Designing an antibody Fv against an Endozoicomonas DUF1971 domain-containing protein

Target sequence: MNTLPEHVSAYKKTKLFTSECCPAAFIKEHSTAEGVWGVLHITKGGLVFCDDETGEDTSLTEGEQAVIAPAMRHHLKLEGYAEFFVEFYR

Starting design (heavy chain H:, light chain L:, each numbered sequentially; unprefixed residues are the target's): VH: QVQLVQSGAEVKKPGASVKVSCKASGYTIAEYDMSWVRQAPGQGLEWMGWILPEFEMISYNQKLQGRVTMTTDTSTSTAYMELRSLRSDDTAVYYCARDLDNPSGAMGYWGQGTLVTVSS VL: DIVMTQSPDSLAVSLGERATINCKSSQSLYFSNFKKNYLTWYQQKPGQPPKLLIYWASTRASGVPDRFSGSGSGTDFTLTISSLQAEDVAVYYCQSNLLSPSTFGQGTKLEIK

Structure prediction before any mutation:
């Protein structure tokens, strides 16, 4: 799992999404914009964070998070109910 | 209403880069997926990627071998697609297209197209 | 990658007759979270950008005549023009939007017989 560099600062976060009402873009392979780190936060239930670079899947539940490095290809699998949001750093 | 107006035709030599612009009007550019699609003469359509600025999301067609960069300038409501290390088989009409107001991924609004010709 | 295969490559149909274009995907396009098939149809006339016809396999886009309909699910999809008009001469493309990369079929050229 990636960790945030010490020199980046938060500048934006999304509204809260649910697995039943979120942009379809989350389940398609994508990356963050150039130079942008993301932190995915799970606030309820669970989902699977899929690293499309390595093929490694990580199950995340309430209170857990994943760090998304710039240019890292990934997507989410929404196998059950989840609530989540993303914070962006640069 | 929604309009997408692209920059004019370009002629390039192999090894150069091209940056095609797509000026959006009638909506807030950051809020919708903007896709880029190209079509070589007499050929079918090829998806190049999409960008969704509101959520810092980008997806590229990996077959373009990391040669493509898509960006958005929200202050001018303009999307850009840059293709580097041009080859003769990059000769095509390049389109920008915006998704519908639903999560179907269907591209309901298209620019007029920009012809890019790569020749020695 | 999802391979989209259209059939036939070209089709000649008399005015007022039914035209049928098939599209087959190498993987299911059904997305269970929204209960939709992510298959889209476009029409393209010479010198023009593509025009959206059908999305979610069977939903007609705004302004598209009733003679256009889409059907199918999973991996097998059909575009039907119930009564061909002269202005329907074009190339028709199906597209998958479910997985990356998004891919198009090779196109089907529709002509008047």
């Amino acid at each position: 799992m990636n960790t945030l560099p010490e020199h980046v600062s938060a500048y934006k976060k999304t509204k809260l999404f649910t697995s039943e009402c979120c942009p379809a873009a989350f389940i398609k392979e994508h990356s963050t914009a150039e130079g942008v780190w993301g932190v995915l936060h799970i606030t309820k239930g669970g989902l699977v964070f899929c690293d499309d670079e390595t093929g490694e899947d990580t199950s995340l539940t309430e209170g857990e998070q994943a760090v998304i490095a710039p240019a890292m290809r990934h997507h989410l699998k929404l196998e059950g109910y989840a609530e989540f949001f993303v914070e962006f750093y640069r | 209403q929604v309009q997408l107006v692209q920059s004019g035709a370009e002629v390039k030599k192999p090894g150069a880069s091209v940056k095609v612009s797509c000026k959006a009007s009638g909506y807030t550019i950051a809020e919708y997926d903007m896709s880029w699609v190209r079509q070589a003469p007499g050929q079918g359509l090829e998806w190049m990627g999409w960008i969704l600025p509101e959520f810092e999301m980008i997806s590229y067609n990996q077959k373009l071998q990391g040669r493509v960069t898509m960006t958005t300038d929200t202050s001018t409501s303009t999307a850009y697609m840059e293709l580097r290390s041009l080859r003769s088989d990059d000769t095509a009409v390049y389109y920008c297209a915006r998704d519908l107001d639903n999560p179907s991924g269907a591209m309901g609004y298209w620019g007029q197209g920009t012809l890019v010709t790569v020749s020695s | 990658d999802i391979v989209m295969t259209q059939s036939p490559d070209s089709l000649a149909v008399s005015l007022g007759e039914r035209a049928t274009i098939n599209c087959k995907s190498s993987q299911s396009l059904y997305f269970s979270n929204f209960k939709k098939n992510y298959l889209t149809w476009y029409q393209q006339k010479p010198g023009q950008p593509p025009k959206l016809l059908i999305y979610w396999a069977s939903t007609r886009a705004s302004g598209v005549p009733d003679r256009f309909s889409g059907s199918g699910s999973g991996t097998d999809f059909t575009l039907t023009i119930s009564s061909l008009q002269a202005e329907d001469v074009a190339v028709y493309y199906c597209q998958s939007n479910l997985l990356s990369p998004s891919t198009f079929g090779q196109g089907t050229k529709l002509e008047i017989k």

The structures and binding effects described here may be plausible, but they are computed predictions, not measurements.

1. Is H:D33->Y with L:N33->Y an upgrade over the starting design for binding? Prediction: no, it is a large downgrade. In the parent, H:D33 in CDR-H1 grazes K28, while L:N33 in CDR-L1 rests on L78 and hydrogen-bonds to its backbone. The candidate has no reliable modelled placement on the target. Two bulky rings may crowd sites that hold short polar side chains, but neither can be blamed separately.

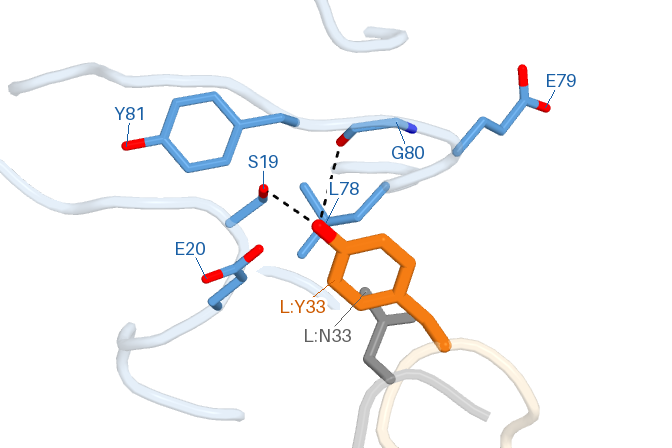
L:N33->Y near target S19, L78 and E79, with the old side chain gray, the new one orange and target residues blue. In every panel, a dashed line is a polar contact in that particular model; only those that persist from model to model count as bonds in the text.

2. Does H:P53->L with L:N33->D make the binder stick better to the target? Prediction: no, it makes binding much worse. H:P53 in CDR-H2 only brushes K12 in the parent, and the model finds no dependable fit for the candidate. Removing proline could loosen the loop, while aspartate adds a negative charge and lacks the side-chain donor that asparagine can offer the L78 backbone. The starting design remains the parent.

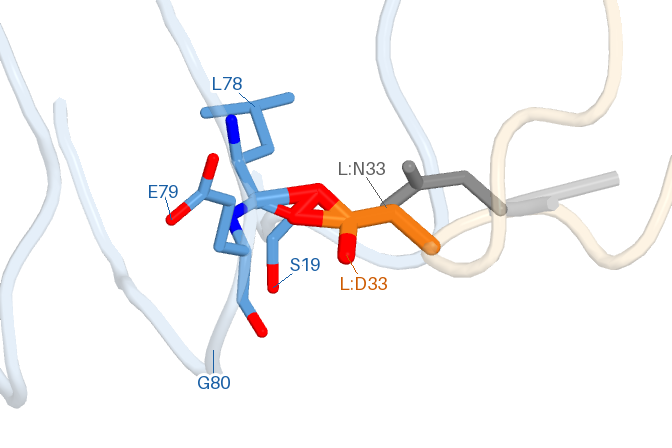
L:N33->D beside target S19, L78 and E79.

3. Do H:E56->D and L:F31->H make this a better binder? Prediction: no, a far worse one. H:E56 in CDR-H2 forms a salt bridge with K12, hydrogen-bonds to Y11, lies against V36 and F88, and pairs backbones with A33. L:F31 in CDR-L1 covers I27. The candidate's position on the target is uncertain. Aspartate keeps the charge but shortens the reach, and histidine is more polar than phenylalanine, so both may give up nonpolar contact.

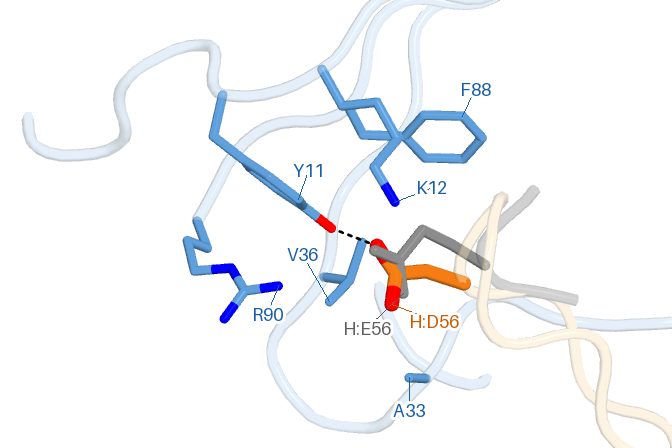
H:E56->D among target Y11, K12, V36 and F88.

4. Is H:N102->T with L:F31->Y an upgrade over the parent? Prediction: yes, it is an upgrade. The ring at L:31 stays on I27, and the tyrosine adds a hydrogen bond to the L78 backbone, a good match for its hydroxyl. L:F34 now meets I27 too. H:102 in CDR-H3 makes no lasting target contact in either form. Tyrosine offers the more visible explanation, although its effect is not isolated. Both mutations carry forward.

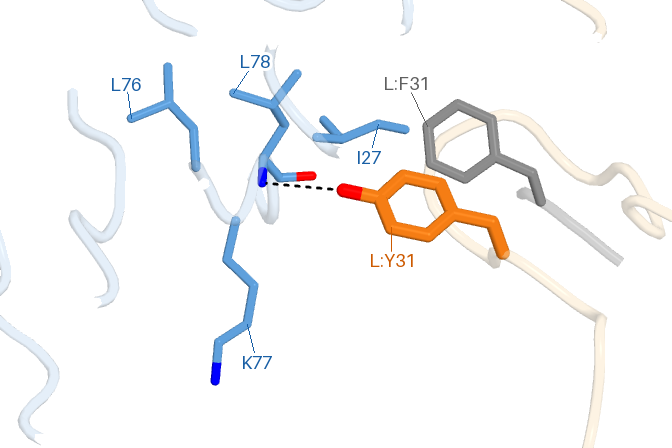
L:F31->Y next to target I27, K77 and L78.

5. Does the binder hold the target better with H:D33->H and L:S100->Y? Prediction: no, binding gets much worse. In the current parent H:D33 forms a salt bridge with K28, and L:S100 in CDR-L3 sits against E29. No trustworthy bound arrangement emerges for the candidate. Histidine removes a negative partner for the lysine, and tyrosine may be too large for the serine's space.

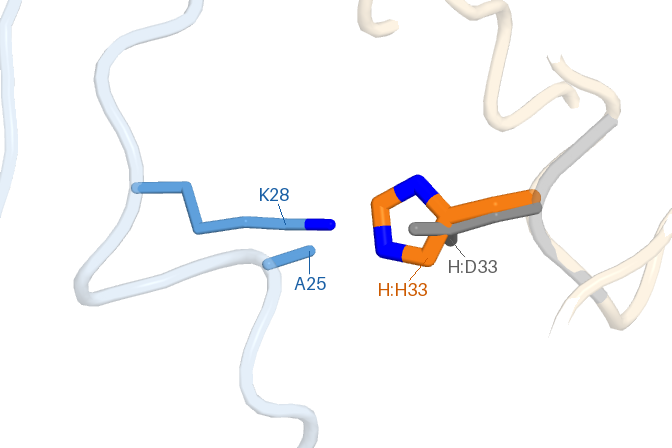
H:D33->H near target A25 and K28, with the variant overlaid on the earlier design's pose.

6. Do H:F55->L and H:E56->I make a better binder? Prediction: no, it is about the same. In CDR-H2, leucine keeps the phenylalanine's contacts with T14, F17 and P23 and also reaches F26. Isoleucine gives up the K12 salt bridge and Y11 hydrogen bond, but nestles against Y11, A33, V36 and F88 and keeps the backbone pairing with A33. Nonpolar packing seems able to offset the lost polar bonds, at least in this combination. The parent stays.

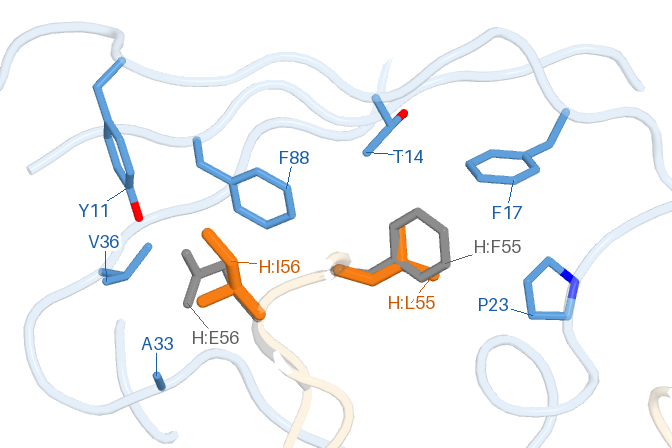
H:E56->I and H:F55->L against target Y11, F17, P23, V36 and F88.

7. Is H:E56->M with H:M57->Y an upgrade for binding? Prediction: no, it is a steep downgrade. The parent's H:M57, also in CDR-H2, fits against A25, F26 and H30, whereas the candidate cannot be placed with confidence. Since candidate 6 tolerates an uncharged H:56, lost charge alone is an unlikely explanation. A rigid tyrosine may fit poorly where flexible methionine sits, though the pair leaves this unproven.

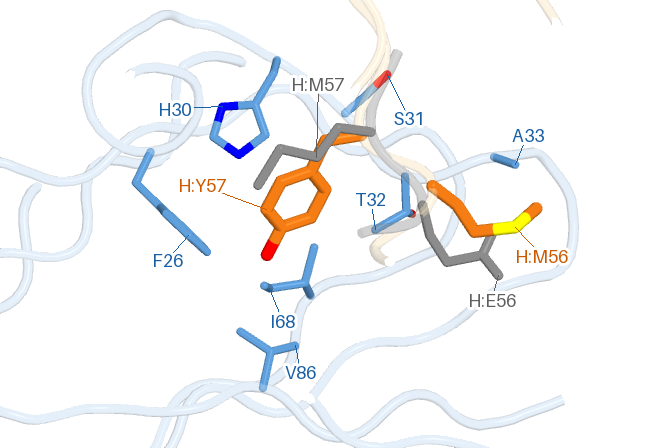
H:E56->M and H:M57->Y near target F26, H30 and A33.

8. Do H:F55->W and H:I58->M help the binder stick to the target? Prediction: no, they make binding much worse. Tryptophan keeps T14 and F17 but loses P23. Methionine at H:58 in CDR-H2 retains backbone pairing with S31 and contact with A33, adds T32, and drops a further hydrogen bond to S31. H:E56 no longer packs against K12, although H:D99 gains a salt bridge with K28 and L:N33 meets E79. The larger ring may unsettle the loop, but these mixed changes do not clearly explain so large a loss.

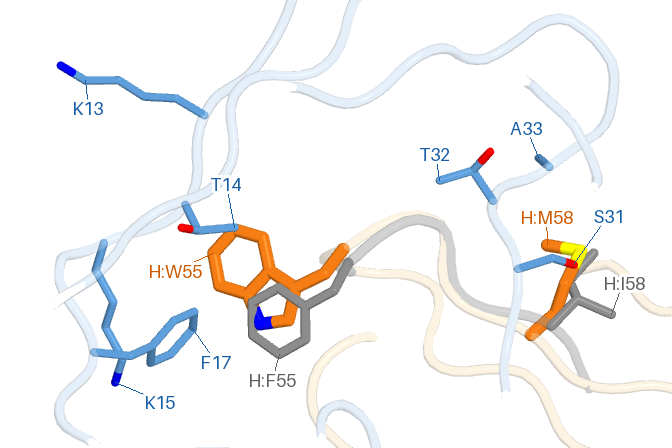
H:F55->W and H:I58->M beside target T14, F17, S31 and A33.

9. Is this a better binder with H:S59->N and L:L98->N? Prediction: no, a much worse one. H:S59 in CDR-H2 hydrogen-bonds to the E29 backbone and lies against H30, and L:L98 in CDR-L3 leans on I27. The model gives the candidate no convincing fit. Asparagine may be too long to reproduce the serine's bond, and it is a polar substitute for leucine beside a hydrophobic target residue.

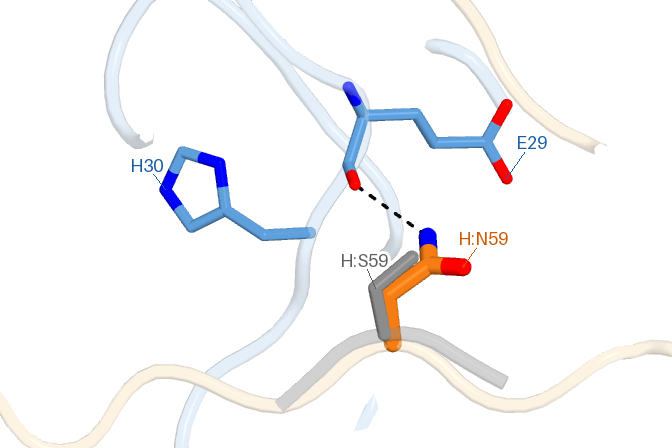
H:S59->N next to target E29 and H30.

10. Is H:W50->V with H:F55->Q an upgrade over the parent? Prediction: no, it is a major downgrade. H:W50 in CDR-H2 spans A25, K28 and H30, and H:F55 covers T14, F17 and P23. With both rings gone, the way the candidate would bind is unresolved. Valine probably leaves a gap, while glutamine brings an amide to a largely nonpolar patch.

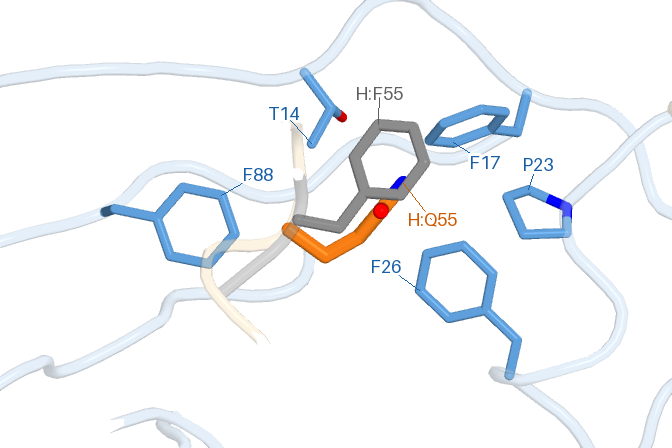
H:F55->Q facing target T14, F17 and P23.

11. Does H:G108->A with L:Y38->F make the binder stick better? Prediction: yes, it improves binding. Neither position has a persistent target contact in the parent. H:A108 in CDR-H3 still has none, while L:F38 in CDR-L1 lightly touches A24 and I27. L:Y31 gains packing against L78, and L:N33 loses its bond to that residue's backbone. Dropping a hydroxyl may suit the nonpolar helix surface, and alanine may steady its loop, but the contacts alone explain little. Both mutations carry forward.

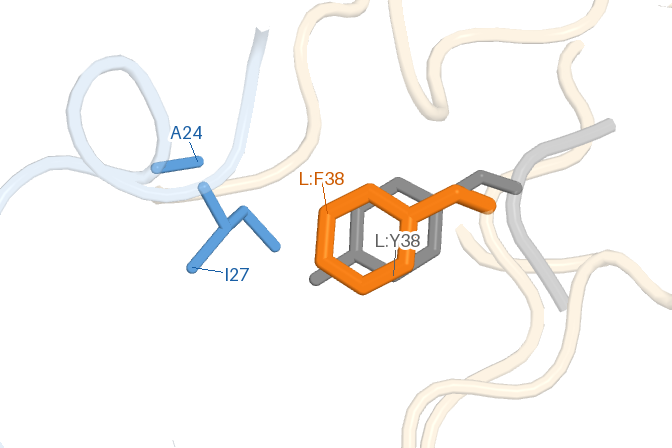
L:Y38->F near target A24 and I27.

12. Do H:L52->F and H:I58->L make this a better binder? Prediction: no, there is no real difference. At H:52 in CDR-H2, phenylalanine turns a glancing touch of A25 into firmer contact. H:L58 keeps the backbone pairing with S31, which needs no particular side chain, and adds contact with A33. L:S100 gains a hydrogen bond to the E29 backbone. Added contacts need not mean stronger predicted binding, and the parent is unchanged.

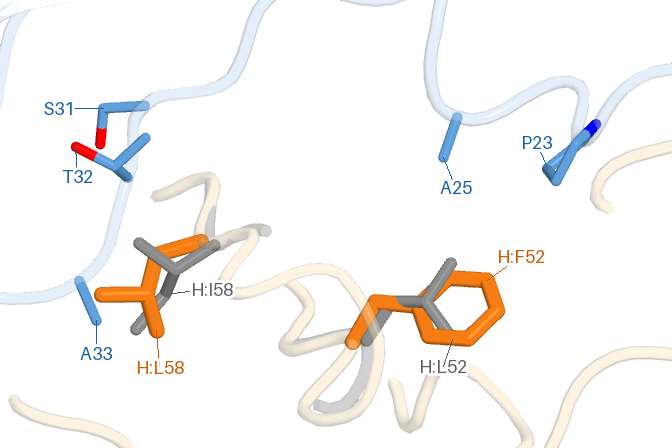
H:I58->L and H:L52->F near target A25, S31 and A33.

13. Is L:F34->M with L:S100->Y an upgrade for binding? Prediction: no, it is a sharp downgrade. In the parent, L:F34 in CDR-L1 lies on I27 and L:S100 on E29, but the candidate has no credible modelled position. L:S100->Y also appears in candidate 5, which makes its bulk the common suspect. Losing the flat ring against I27 could contribute as well.

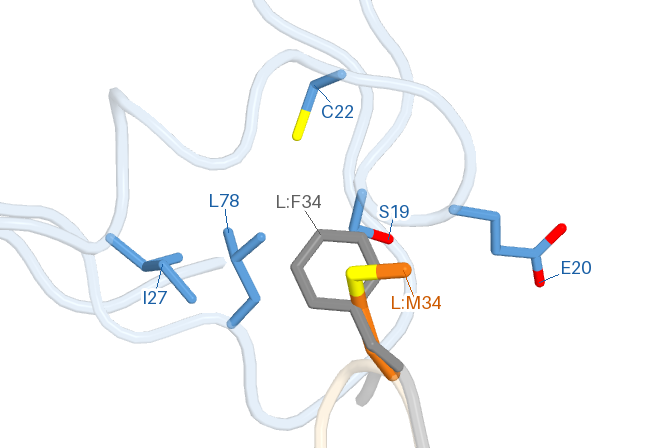
L:F34->M near target E20, I27 and L78, with the variant overlaid on the earlier design's pose.

14. Does the binder grip the target better with H:G105->E and L:L99->G? Prediction: yes, binding improves. H:G105 in CDR-H3 only skims K28, whereas glutamate lies along A24 and K28 and forms a salt bridge with the lysine. L:L99 in CDR-L3 has faint contacts with I27, K28 and H75, and glycine keeps only that with K28. H:W50 loses its packing with K28, and L:Y31 with L78. The new charge pair is a plausible source of the gain, though glycine may help too. Both mutations carry forward.

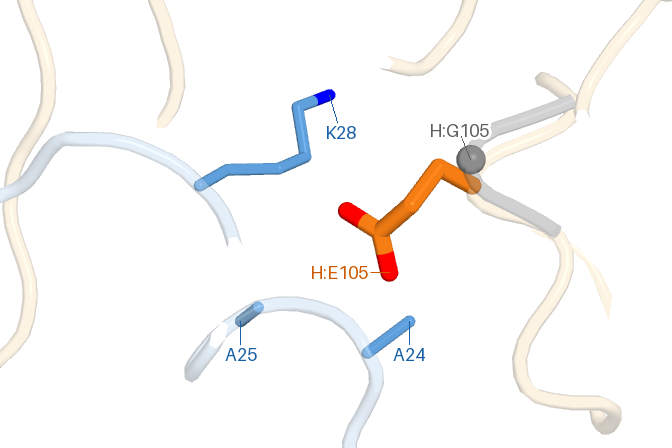
H:G105->E beside target A24, A25 and K28.

15. Do H:S59->L and H:E105->F make a better binder? Prediction: no, a far worse one. Leucine loses the serine's bond to the E29 backbone and its contact with H30, meeting R73 instead. Phenylalanine covers A24, A25 and K28 but cannot form the salt bridge. Both mutations trade a specific polar interaction for nonpolar bulk, which apparently does not compensate here.

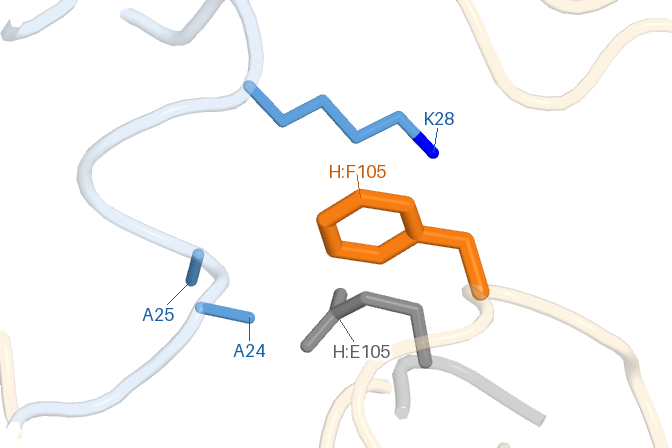
H:E105->F against target A24, A25 and K28.

16. Is H:W50->I with H:E56->D an upgrade over the parent? Prediction: no, it is a downgrade. Isoleucine loses the tryptophan's contacts with A25 and H30. Aspartate preserves the bonds to Y11, K12 and A33, but not the packing against K12, V36 and F88. Nearby, H:M57 shifts from A25 to F88, H:P53 loses a backbone bond to K12, and H:E105 packs less on K28, while H:L52 gains A25 and L:Y31 regains L78. As candidate 6 also suggests, filling the space at H:56 may matter as well as charge, though the missing tryptophan could account for the loss.

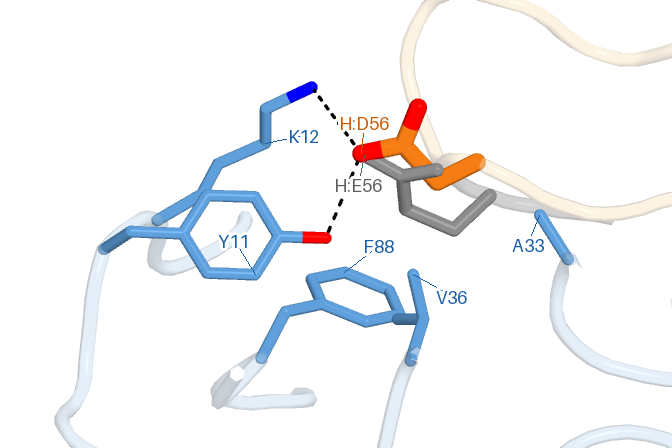
H:E56->D near target Y11, K12, A33, V36 and F88.

17. Does H:D33->M with H:S59->L make the binder stick better to the target? Prediction: no, it makes binding much worse. H:33 only grazes A25 before and after, so its contacts reveal little. H:L59 touches H30 but again lacks the hydrogen bond to the E29 backbone, and L:N97 gains a backbone hydrogen bond with K28. Together with candidates 9 and 15, this points to a preference for a small hydroxyl side chain at H:59, although it never changes alone.

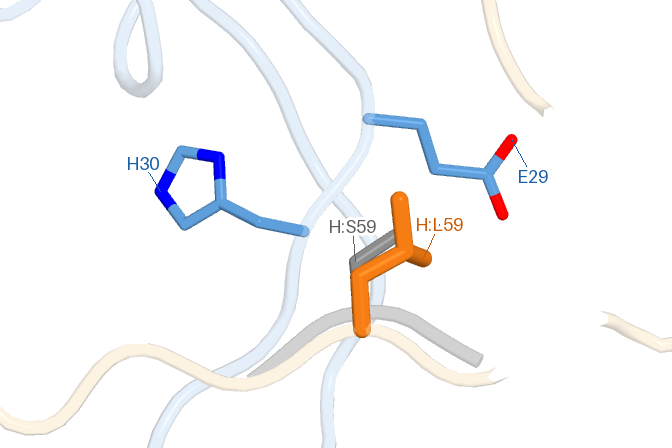
H:S59->L beside target E29 and H30.

The best design overall is candidate 14, which is predicted to bind far better than the start and has a confidently modelled interface. It carries H:N102->T, H:G105->E, H:G108->A, L:F31->Y, L:Y38->F and L:L99->G.

Final sequence: VH: QVQLVQSGAEVKKPGASVKVSCKASGYTIAEYDMSWVRQAPGQGLEWMGWILPEFEMISYNQKLQGRVTMTTDTSTSTAYMELRSLRSDDTAVYYCARDLDTPSEAMAYWGQGTLVTVSS VL: DIVMTQSPDSLAVSLGERATINCKSSQSLYYSNFKKNFLTWYQQKPGQPPKLLIYWASTRASGVPDRFSGSGSGTDFTLTISSLQAEDVAVYYCQSNLGSPSTFGQGTKLEIK

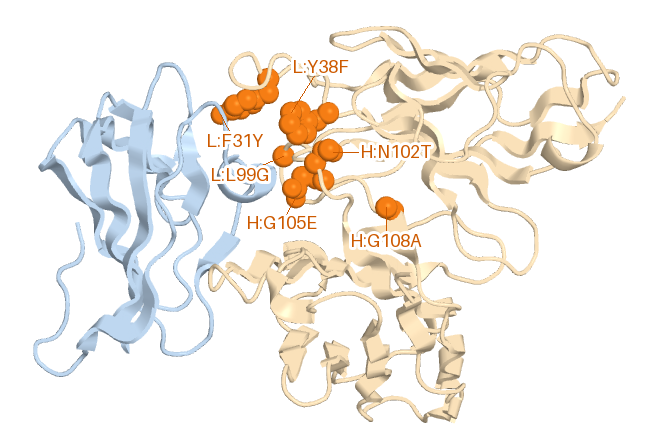
The whole final complex, with the target pale blue, the binder pale orange and side chains that differ from the start as orange spheres.

What does this target want from a binder? The predictions favor an interface built around CDR-H2: a broad aromatic at H:50 over A25 and H30, phenylalanine or perhaps leucine at H:55 on F17 and P23, and methionine at H:57 against F26. H:56 is best served by glutamate, which both packs on V36 and F88 and bonds to Y11 and K12, although isoleucine is tolerated alongside H:L55. Isoleucine or leucine at H:58 preserves backbone pairing with S31, and serine at H:59 bonds to the E29 backbone.

Around the target's helix, the predictions favor glutamate at H:105 to pair with K28, and nonpolar cover for A24 and I27 from L:Y31, L:F34, L:F38 and L:L98, with the tyrosine also bonding to the L78 backbone. They argue against shrinking H:W50, shortening H:E56, enlarging H:F55, H:M57, H:S59 or L:S100, and replacing H:D33 or L:N33. Because every candidate changes two residues, each of these preferences is an inference from paired mutations.